# Fitting a helical minibinder to a ribbon-helix-helix protein

A surface that mixes oily and charged side chains poses a double problem: a binder must shield the hydrocarbon from water without stranding the neighbouring charges. The site considered here, on a ribbon-helix-helix domain-containing protein from Pseudomonadota, is such a surface, with phenylalanines and leucines lying among arginines and acidic residues.

Target sequence: MISQRDVTAPTTDPVKEFAVVKRSVVVDGHKTSVSLEDAFWSSLKDIAARRGLSLSMQIAAIDQHRRTSNLSSAIRLFVLDYFRERAISTMFIGERVTAPKLTSAH

Starting 77-residue binder: SEEIRREIEEAAENLDELLSEKGPKLLQKLQALEEAAESGGESSAEEVREAAREDFEEFMSEVDKIAERLARLRAAL

Modelled complex:
Amino acid sequence: MISQRDVTAPTTDPVKEFAVVKRSVVVDGHKTSVSLEDAFWSSLKDIAARRGLSLSMQIAAIDQHRRTSNLSSAIRLFVLDYFRERAISTMFIGERVTAPKLTSAH
Amino acid sequence: SEEIRREIEEAAENLDELLSEKGPKLLQKLQALEEAAESGGESSAEEVREAAREDFEEFMSEVDKIAERLARLRAAL
Repeated sequence: MISQRDVTAPTTDPVKEFAVVKRSVVVDGHKTSVSLEDAFWSSLKDIAARRGLSLSMQIAAIDQHRRTSNLSSAIRLFVLDYFRERAISTMFIGERVTAPKLTSAH
Repeated sequence: SEEIRREIEEAAENLDELLSEKGPKLLQKLQALEEAAESGGESSAEEVREAAREDFEEFMSEVDKIAERLARLRAAL
């Protein structure tokens, strides 16, 4: 398939800017599937890498603490919560006048 | 208690819908925040940061409402 400069490569997008893609994963030794937007999938992989976990281990940890009946939603919430904590730290830069990094805190 | 369990399922489904409807766009904005911090693109980063903050606060308000409903329903079991 040759869609390099195809205008429609995009269908990628406008139509499905946040298209959900079904993917196979292994959880607790069993193959299962999750349906996630590319942004959530890519973020999940990045978070696992930052934590030194395989993707399967990260998903298993999310599944173990899952309170929803839907693994895909549990992953979405996990990813959003991860970035929420990072964004909150960034958003408070101006209010952290006692930012310890400037002085004695390690 | 059967009615309470049904309401818990409904609240969980509402949370799933919220995550599906608003989650991707919010994630995109949060990732733009992280990308701007890495690249040092300050002017566009500031605008993206403010927009993400507003959407994030609105989203969390909706999440908190559903989470409070779930907590009340579970306490009533």

All structures are computed, and the effect of each mutation is inferred from those predictions rather than measured.

The binder's first helix lays Leu19, Pro24, Leu27 and Leu30 against the target, and its second adds Phe56 and Phe59. Each candidate is compared with the parent, the best design up to that point. Mutations are always in the binder, and target residues are identified as such.

## Leucine at 23 and 74

Leucine in place of both Gly23 and Arg74 is expected to reduce affinity sharply. In the parent, Gly23 grazes target Phe40 and Leu80, and Arg74, on the second helix, grazes target Arg67. The candidate has no reliable placement, so neither leucine's role can be read.

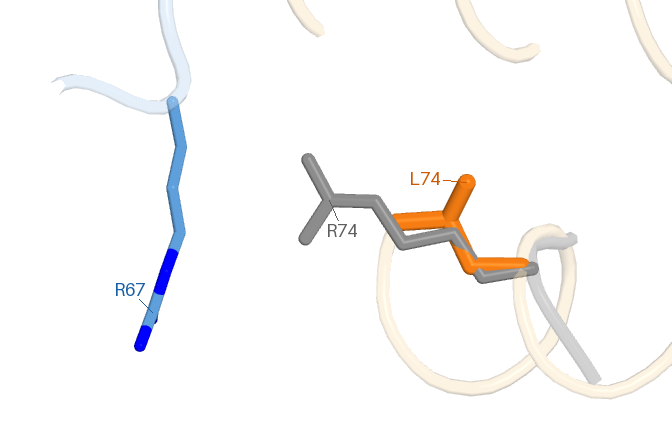
Leucine in place of Arg74 near target Arg67, overlaid on the parent's pose, with the old side chain gray, the new one orange and the target blue. The close-ups each come from a single predicted structure, whose polar contacts are dashed; the text goes by what most predictions agree on, which may be fewer bonds.

## Glutamate at 19, phenylalanine at 28

With glutamate in place of Leu19 and phenylalanine in place of Gln28, the candidate underperforms badly in silico. No dependable complex emerges. Leu19 normally rests on target Ser73, Arg76 and Leu77, while Gln28 only skims target Glu17 and Phe18. Burying a carboxylate at 19 may be costly, although the phenylalanine could share responsibility.

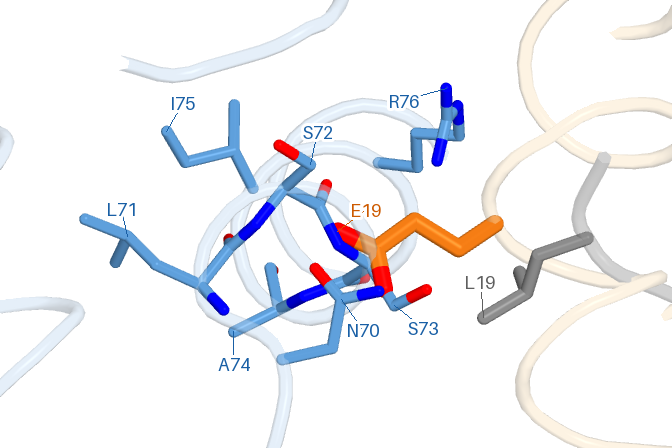
Glutamate in place of Leu19, overlaid on the parent's pose, near target Ser73 and Arg76.

## Arginine at 20

Arginine in place of Ser20 is expected to enhance affinity. Serine scarcely reaches target Glu37 and Arg76, whereas arginine packs against the latter. Despite their like charges, arginines can associate through their aliphatic stems and flat guanidinium groups, which may explain the gain. Binder Leu30 and Arg53 also acquire contact with target Ile88. This candidate becomes the parent.

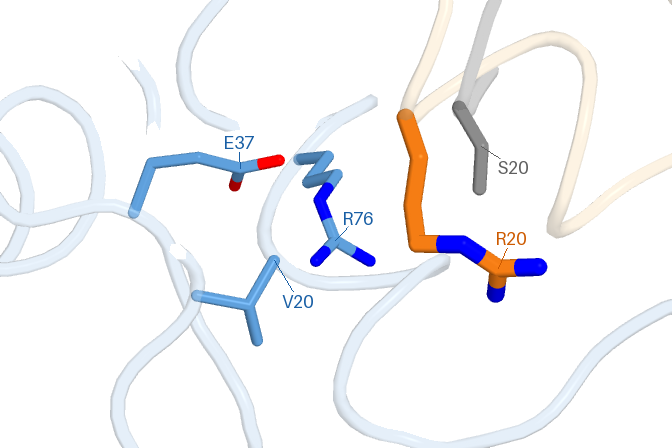
Arginine in place of Ser20, with target Val20, Glu37 and Arg76.

## Leucine at 24, histidine at 74

Leucine in place of Pro24, together with histidine in place of Arg74, underperforms in silico. Leucine keeps proline's partners, target Phe18, Glu37 and Phe40, but histidine loses the hydrogen bond that Arg74 now makes to the backbone of target Arg67. That loss may contribute, even though binder Gln28 gains a hydrogen bond to target Glu17. The parent stands.

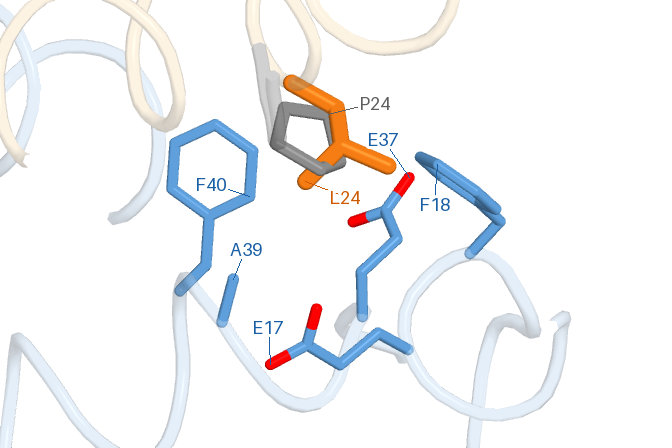
Leucine in place of Pro24, with target Phe18, Glu37 and Phe40.

## Leucine at 23, methionine at 30

Leucine in place of Gly23 and methionine in place of Leu30 are expected to reduce affinity greatly. Leu30 lies against target Phe83, Arg84 and Ile88 in the parent, but the candidate cannot be positioned with confidence. Leucine at 23 is common to this candidate and the first, which casts suspicion on it.

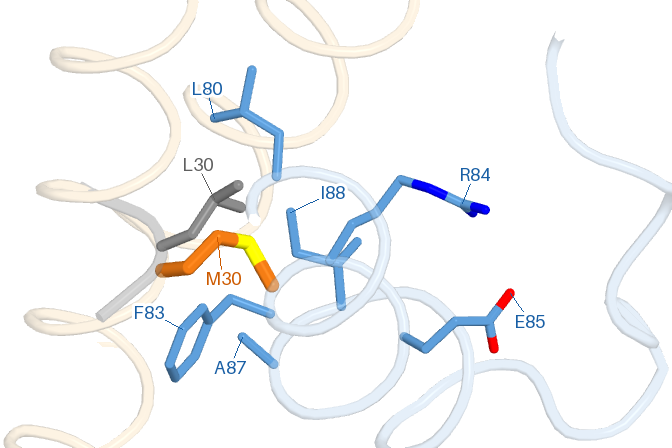
Methionine in place of Leu30, overlaid on the parent's pose, near target Phe83, Arg84 and Ile88.

## Arginine at 17 and 67

A candidate with arginine in place of both Glu17 and Ala67 outperforms the parent in silico. Neither original residue engages the target, nor does the new Arg17. Binder Arg67, however, reaches from the second helix to pack on target Leu77 and form a salt bridge with target Asp81, albeit near the like-charged target Arg84.

The binder shifts, bringing Met60 onto target Leu80 and Arg84 and pairing Asp64 with that arginine, while Leu26, Leu30 and Glu34 give up some packing. Closer engagement of the second helix plausibly explains the gain. Both mutations are carried forward.

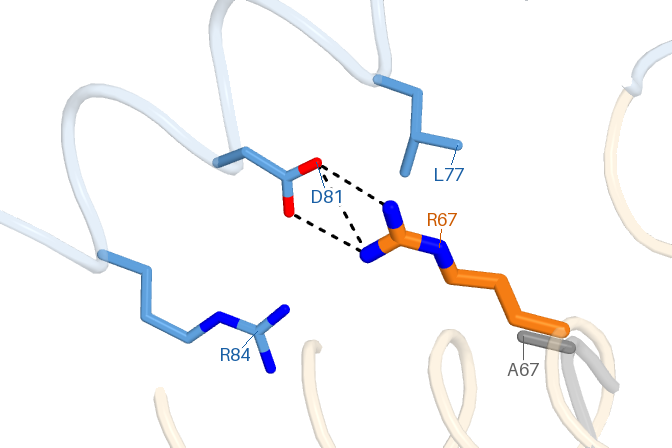
Arginine in place of Ala67, with target Leu77, Asp81 and Arg84 and the old binder overlaid on the new pose.

## Lysine at 20, tyrosine at 24

Lysine in place of Arg20 and tyrosine in place of Pro24 are expected to reduce affinity substantially. Lysine still lies against target Arg76, and tyrosine extends proline's contacts to target Glu17 and Ala39, although binder Lys25 leaves target Phe18. These contacts do not explain so large a decline.

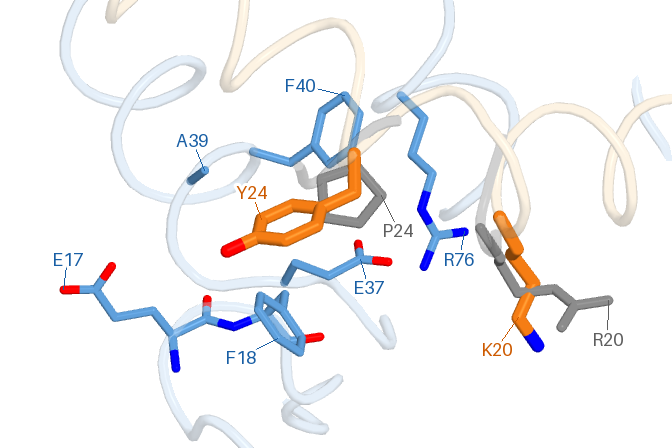
Tyrosine in place of Pro24 and lysine in place of Arg20, with target Phe18, Phe40 and Arg76.

## Lysine at 19, valine at 24

With lysine in place of Leu19 and valine in place of Pro24, the candidate underperforms by a wide margin in silico. Its position on the target is uncertain. Either charge at 19 has now accompanied a steep decline, suggesting that the spot beside target Leu77 prefers hydrocarbon, though neither substitution is tested alone.

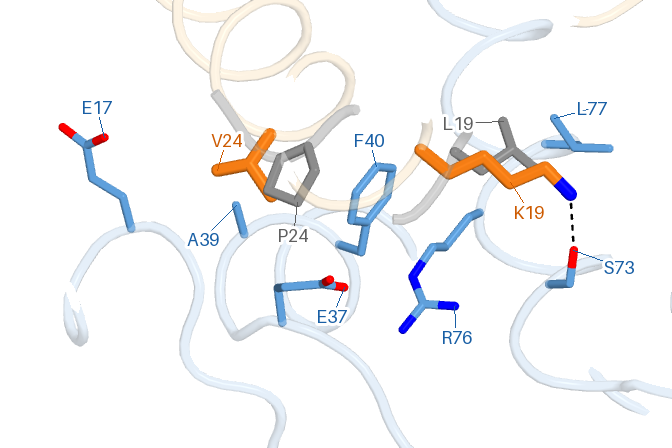
Valine in place of Pro24 and lysine in place of Leu19, with target Phe40, Arg76 and Leu77.

## Aspartate at 57, glutamine at 70

Aspartate in place of Glu57 and glutamine in place of Leu70 leave predicted affinity essentially unchanged. Neither acid at 57 holds a target contact, and glutamine forfeits only leucine's glancing approach to target Arg67. The binder shifts, trading the contacts of Met60 and Asp64 for packing by Leu26 and Leu30, perhaps an even exchange. The parent is retained.

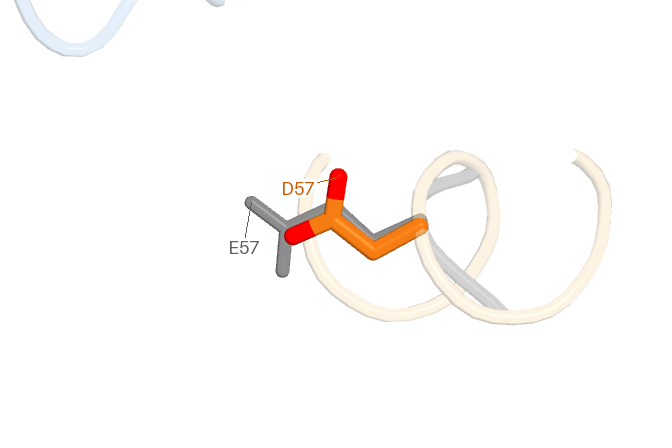
Aspartate in place of Glu57, with the old binder overlaid on the new pose and no target residue close enough to draw.

## Leucine at 23

On its own, leucine in place of Gly23 is expected to reduce affinity sharply. Where glycine just brushes target Phe40, leucine presses on target Phe40, Arg76 and Leu80. The binder moves: Leu27 reaches target Phe18, but Pro24 leaves it, and Leu19 and Arg20 lose target Arg76. The added bulk appears to displace the helix, which fits both earlier candidates bearing this mutation.

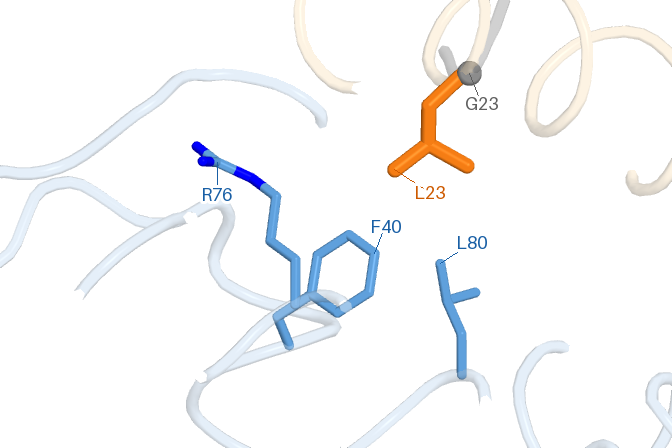
Leucine in place of Gly23, with target Phe40, Arg76 and Leu80 and the old binder overlaid on the new pose.

## Glutamine at 67

Glutamine in place of binder Arg67 underperforms in silico. The shorter, neutral side chain loses the salt bridge to target Asp81 and hardly reaches target Leu77. Binder Arg20 and Met60 also lose packing, while Glu34 regains target Phe83. In this parent, the arginine's benefits seem to outweigh any repulsion from target Arg84, and it stays.

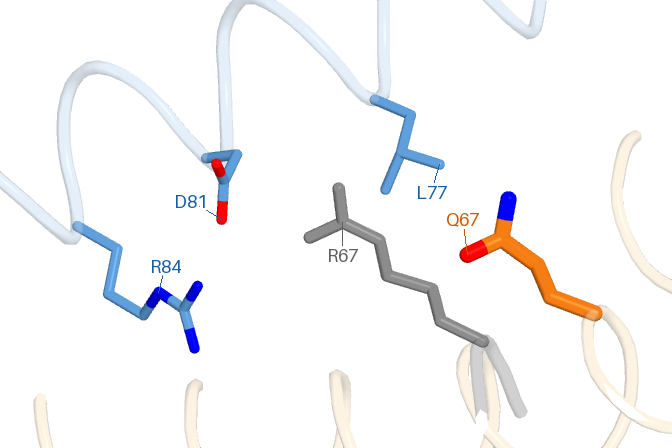
Glutamine in place of Arg67, with target Leu77, Asp81 and Arg84.

## Tyrosine at 16, arginine at 56

Tyrosine in place of Asp16 and arginine in place of Phe56 are expected to reduce affinity severely. No credible arrangement is predicted. Asp16 normally hydrogen-bonds to target Ser73, and Phe56 packs against target Arg84, where an arginine might be repelled. Either change could account for the result.

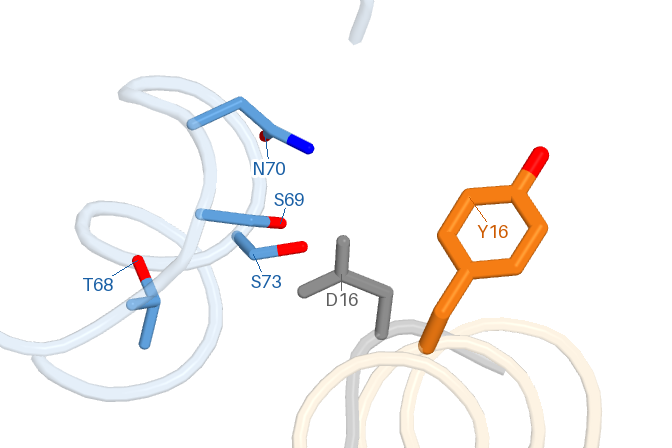
Tyrosine in place of Asp16, overlaid on the parent's pose, near target Ser69, Asn70 and Ser73.

## Valine at 24, aspartate at 31, proline at 53

This candidate has valine in place of Pro24, aspartate in place of Gln31 and proline in place of Arg53, and it underperforms heavily in silico. Valine preserves the contacts at 24. Aspartate loses glutamine's hydrogen bond to target Ser43 and most of its contact with target Phe83, while proline abandons target Met91 and may distort the second helix. A salt bridge gained between binder Glu34 and target Arg50 evidently does not compensate.

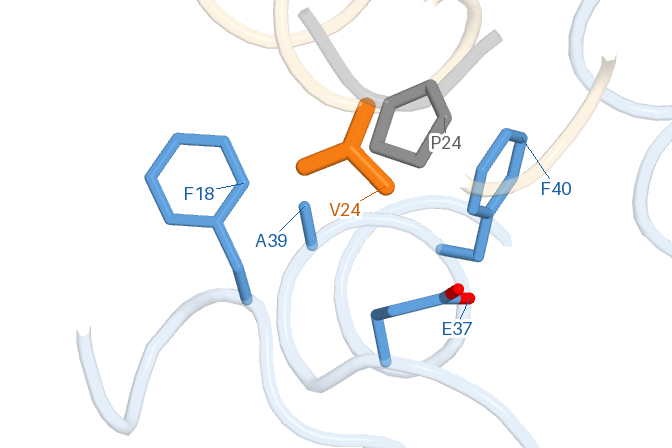
Valine in place of Pro24, with target Phe18, Glu37, Ala39 and Phe40.

## Glutamate at 12, alanine at 25

Glutamate in place of Ala12, combined with alanine in place of Lys25, is expected to enhance affinity. Ala12 only approaches target Ser69, but glutamate packs on target Thr68 and hydrogen-bonds to the side chain and backbone of Ser69. A carboxylate suits such a polar loop. Ala25 keeps lysine's contact with target Phe18. The two contributions cannot be separated, and both mutations enter the parent.

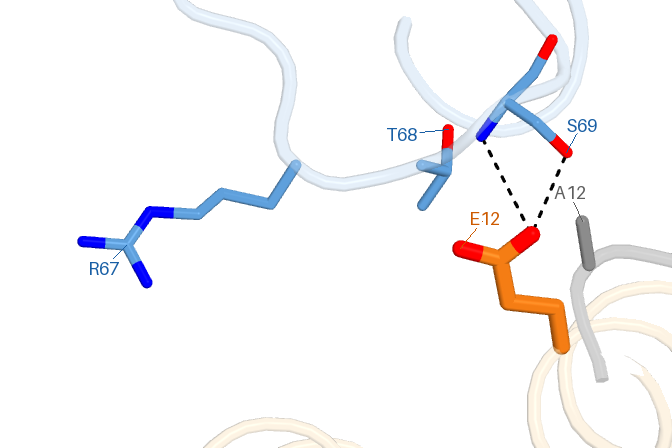
Glutamate in place of Ala12, with target Arg67, Thr68 and Ser69.

## Valine at 31, arginine at 51, phenylalanine at 57

With valine in place of Gln31, arginine in place of Ala51 and phenylalanine in place of Glu57, the candidate outperforms the parent in silico. Phe57, unlike the glutamate, packs against target Arg84, Ala87, Ile88 and Met91. Covering this largely nonpolar patch is a likely, though not isolated, source of the gain.

Val31 keeps target Phe83 but cannot hydrogen-bond to target Ser43, and position 51 stays clear of the target. Binder Glu12 loses its bond to the loop backbone, and Glu34 its salt bridge with target Arg86. All three mutations are adopted.

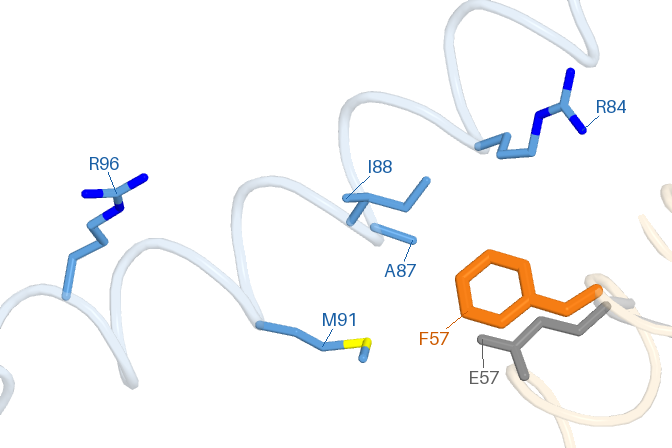
Phenylalanine in place of Glu57, with target Arg84, Ala87, Ile88 and Met91.

## Glutamine at 34 and 67, leucine at 53

Glutamine in place of both Glu34 and Arg67, with leucine in place of Arg53, performs on a par with the parent in silico. Whereas Glu34 merely skims target Ala87, Gln34 packs on target Phe83 and hydrogen-bonds to target Arg86. Binder Glu38 also pairs with target Arg50. These gains may offset the loss of target Met91 at 53 and of the salt bridge at 67, where glutamine still contacts target Leu77. The parent is kept.

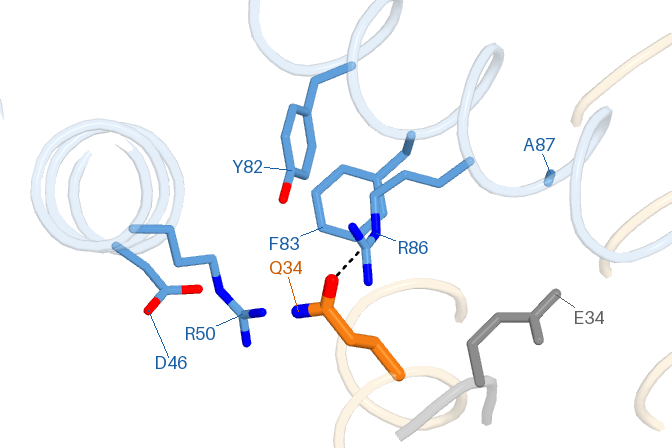
Glutamine in place of Glu34, with target Phe83, Arg86 and Ala87.

## Lysine at 16, tyrosine at 30, glutamate at 60

Lysine in place of Asp16, tyrosine in place of Leu30 and glutamate in place of Met60 are expected to reduce affinity drastically. The candidate finds no well-defined position. Lysine reverses a charge that now pairs with target Arg76, tyrosine adds bulk beside target Phe83, and glutamate replaces nonpolar packing on target Leu80 and Arg84. Any of these could be responsible.

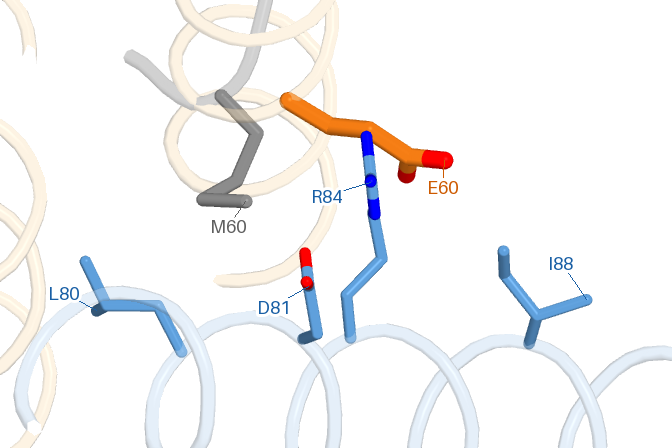
Glutamate in place of Met60, overlaid on the parent's pose, near target Leu80, Asp81 and Arg84.

## The resulting design and its target

The best design carries Glu12, Arg17, Arg20, Ala25, Val31, Arg51, Phe57 and Arg67. It greatly outperforms the starting binder in silico, and its interface is predicted with confidence.

Final sequence: SEEIRREIEEAEENLDRLLREKGPALLQKLVALEEAAESGGESSAEEVRERAREDFFEFMSEVDKIRERLARLRAAL

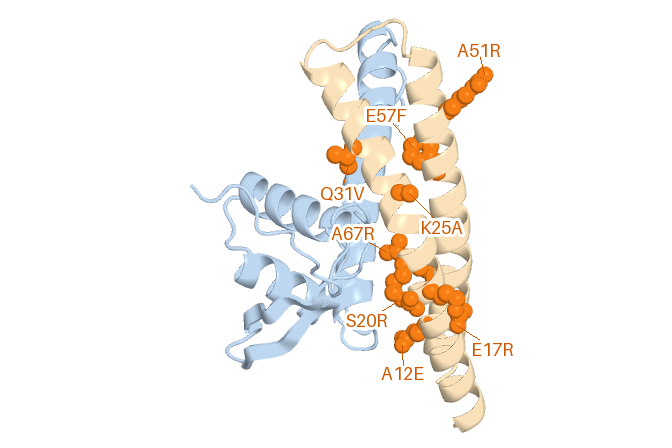
The final complex, with the target pale blue, the binder pale orange and side chains that differ from the start as orange spheres.

The predictions favor a hydrophobic centre supplied by both helices. On the first, Leu19 meets target Leu77, Pro24 meets target Phe18 and Phe40, and Leu27, Leu30 and Val31 gather around target Phe83. On the second, Phe56, Phe59 and Met60 cover target Leu80, while Phe57 reaches target Ile88 and Met91.

Around this centre they favor matched charges: Asp16 with target Ser73 and Arg76, Asp64 with target Arg84, and binder Arg67 with target Asp81, though the last appears dispensable when other contacts compensate. Arginine at 20 is preferred to serine for packing against target Arg76. Glu12 is less certain, since its loop contacts are not steady features of the final model.

The clearest thing to avoid is leucine at 23, where glycine seems to let the helix sit close. The predictions also discourage charge at 19, 56 or 60 and replacement of Asp16, Pro24 or Leu30, although those changes occur only in combinations and their individual costs remain uncertain.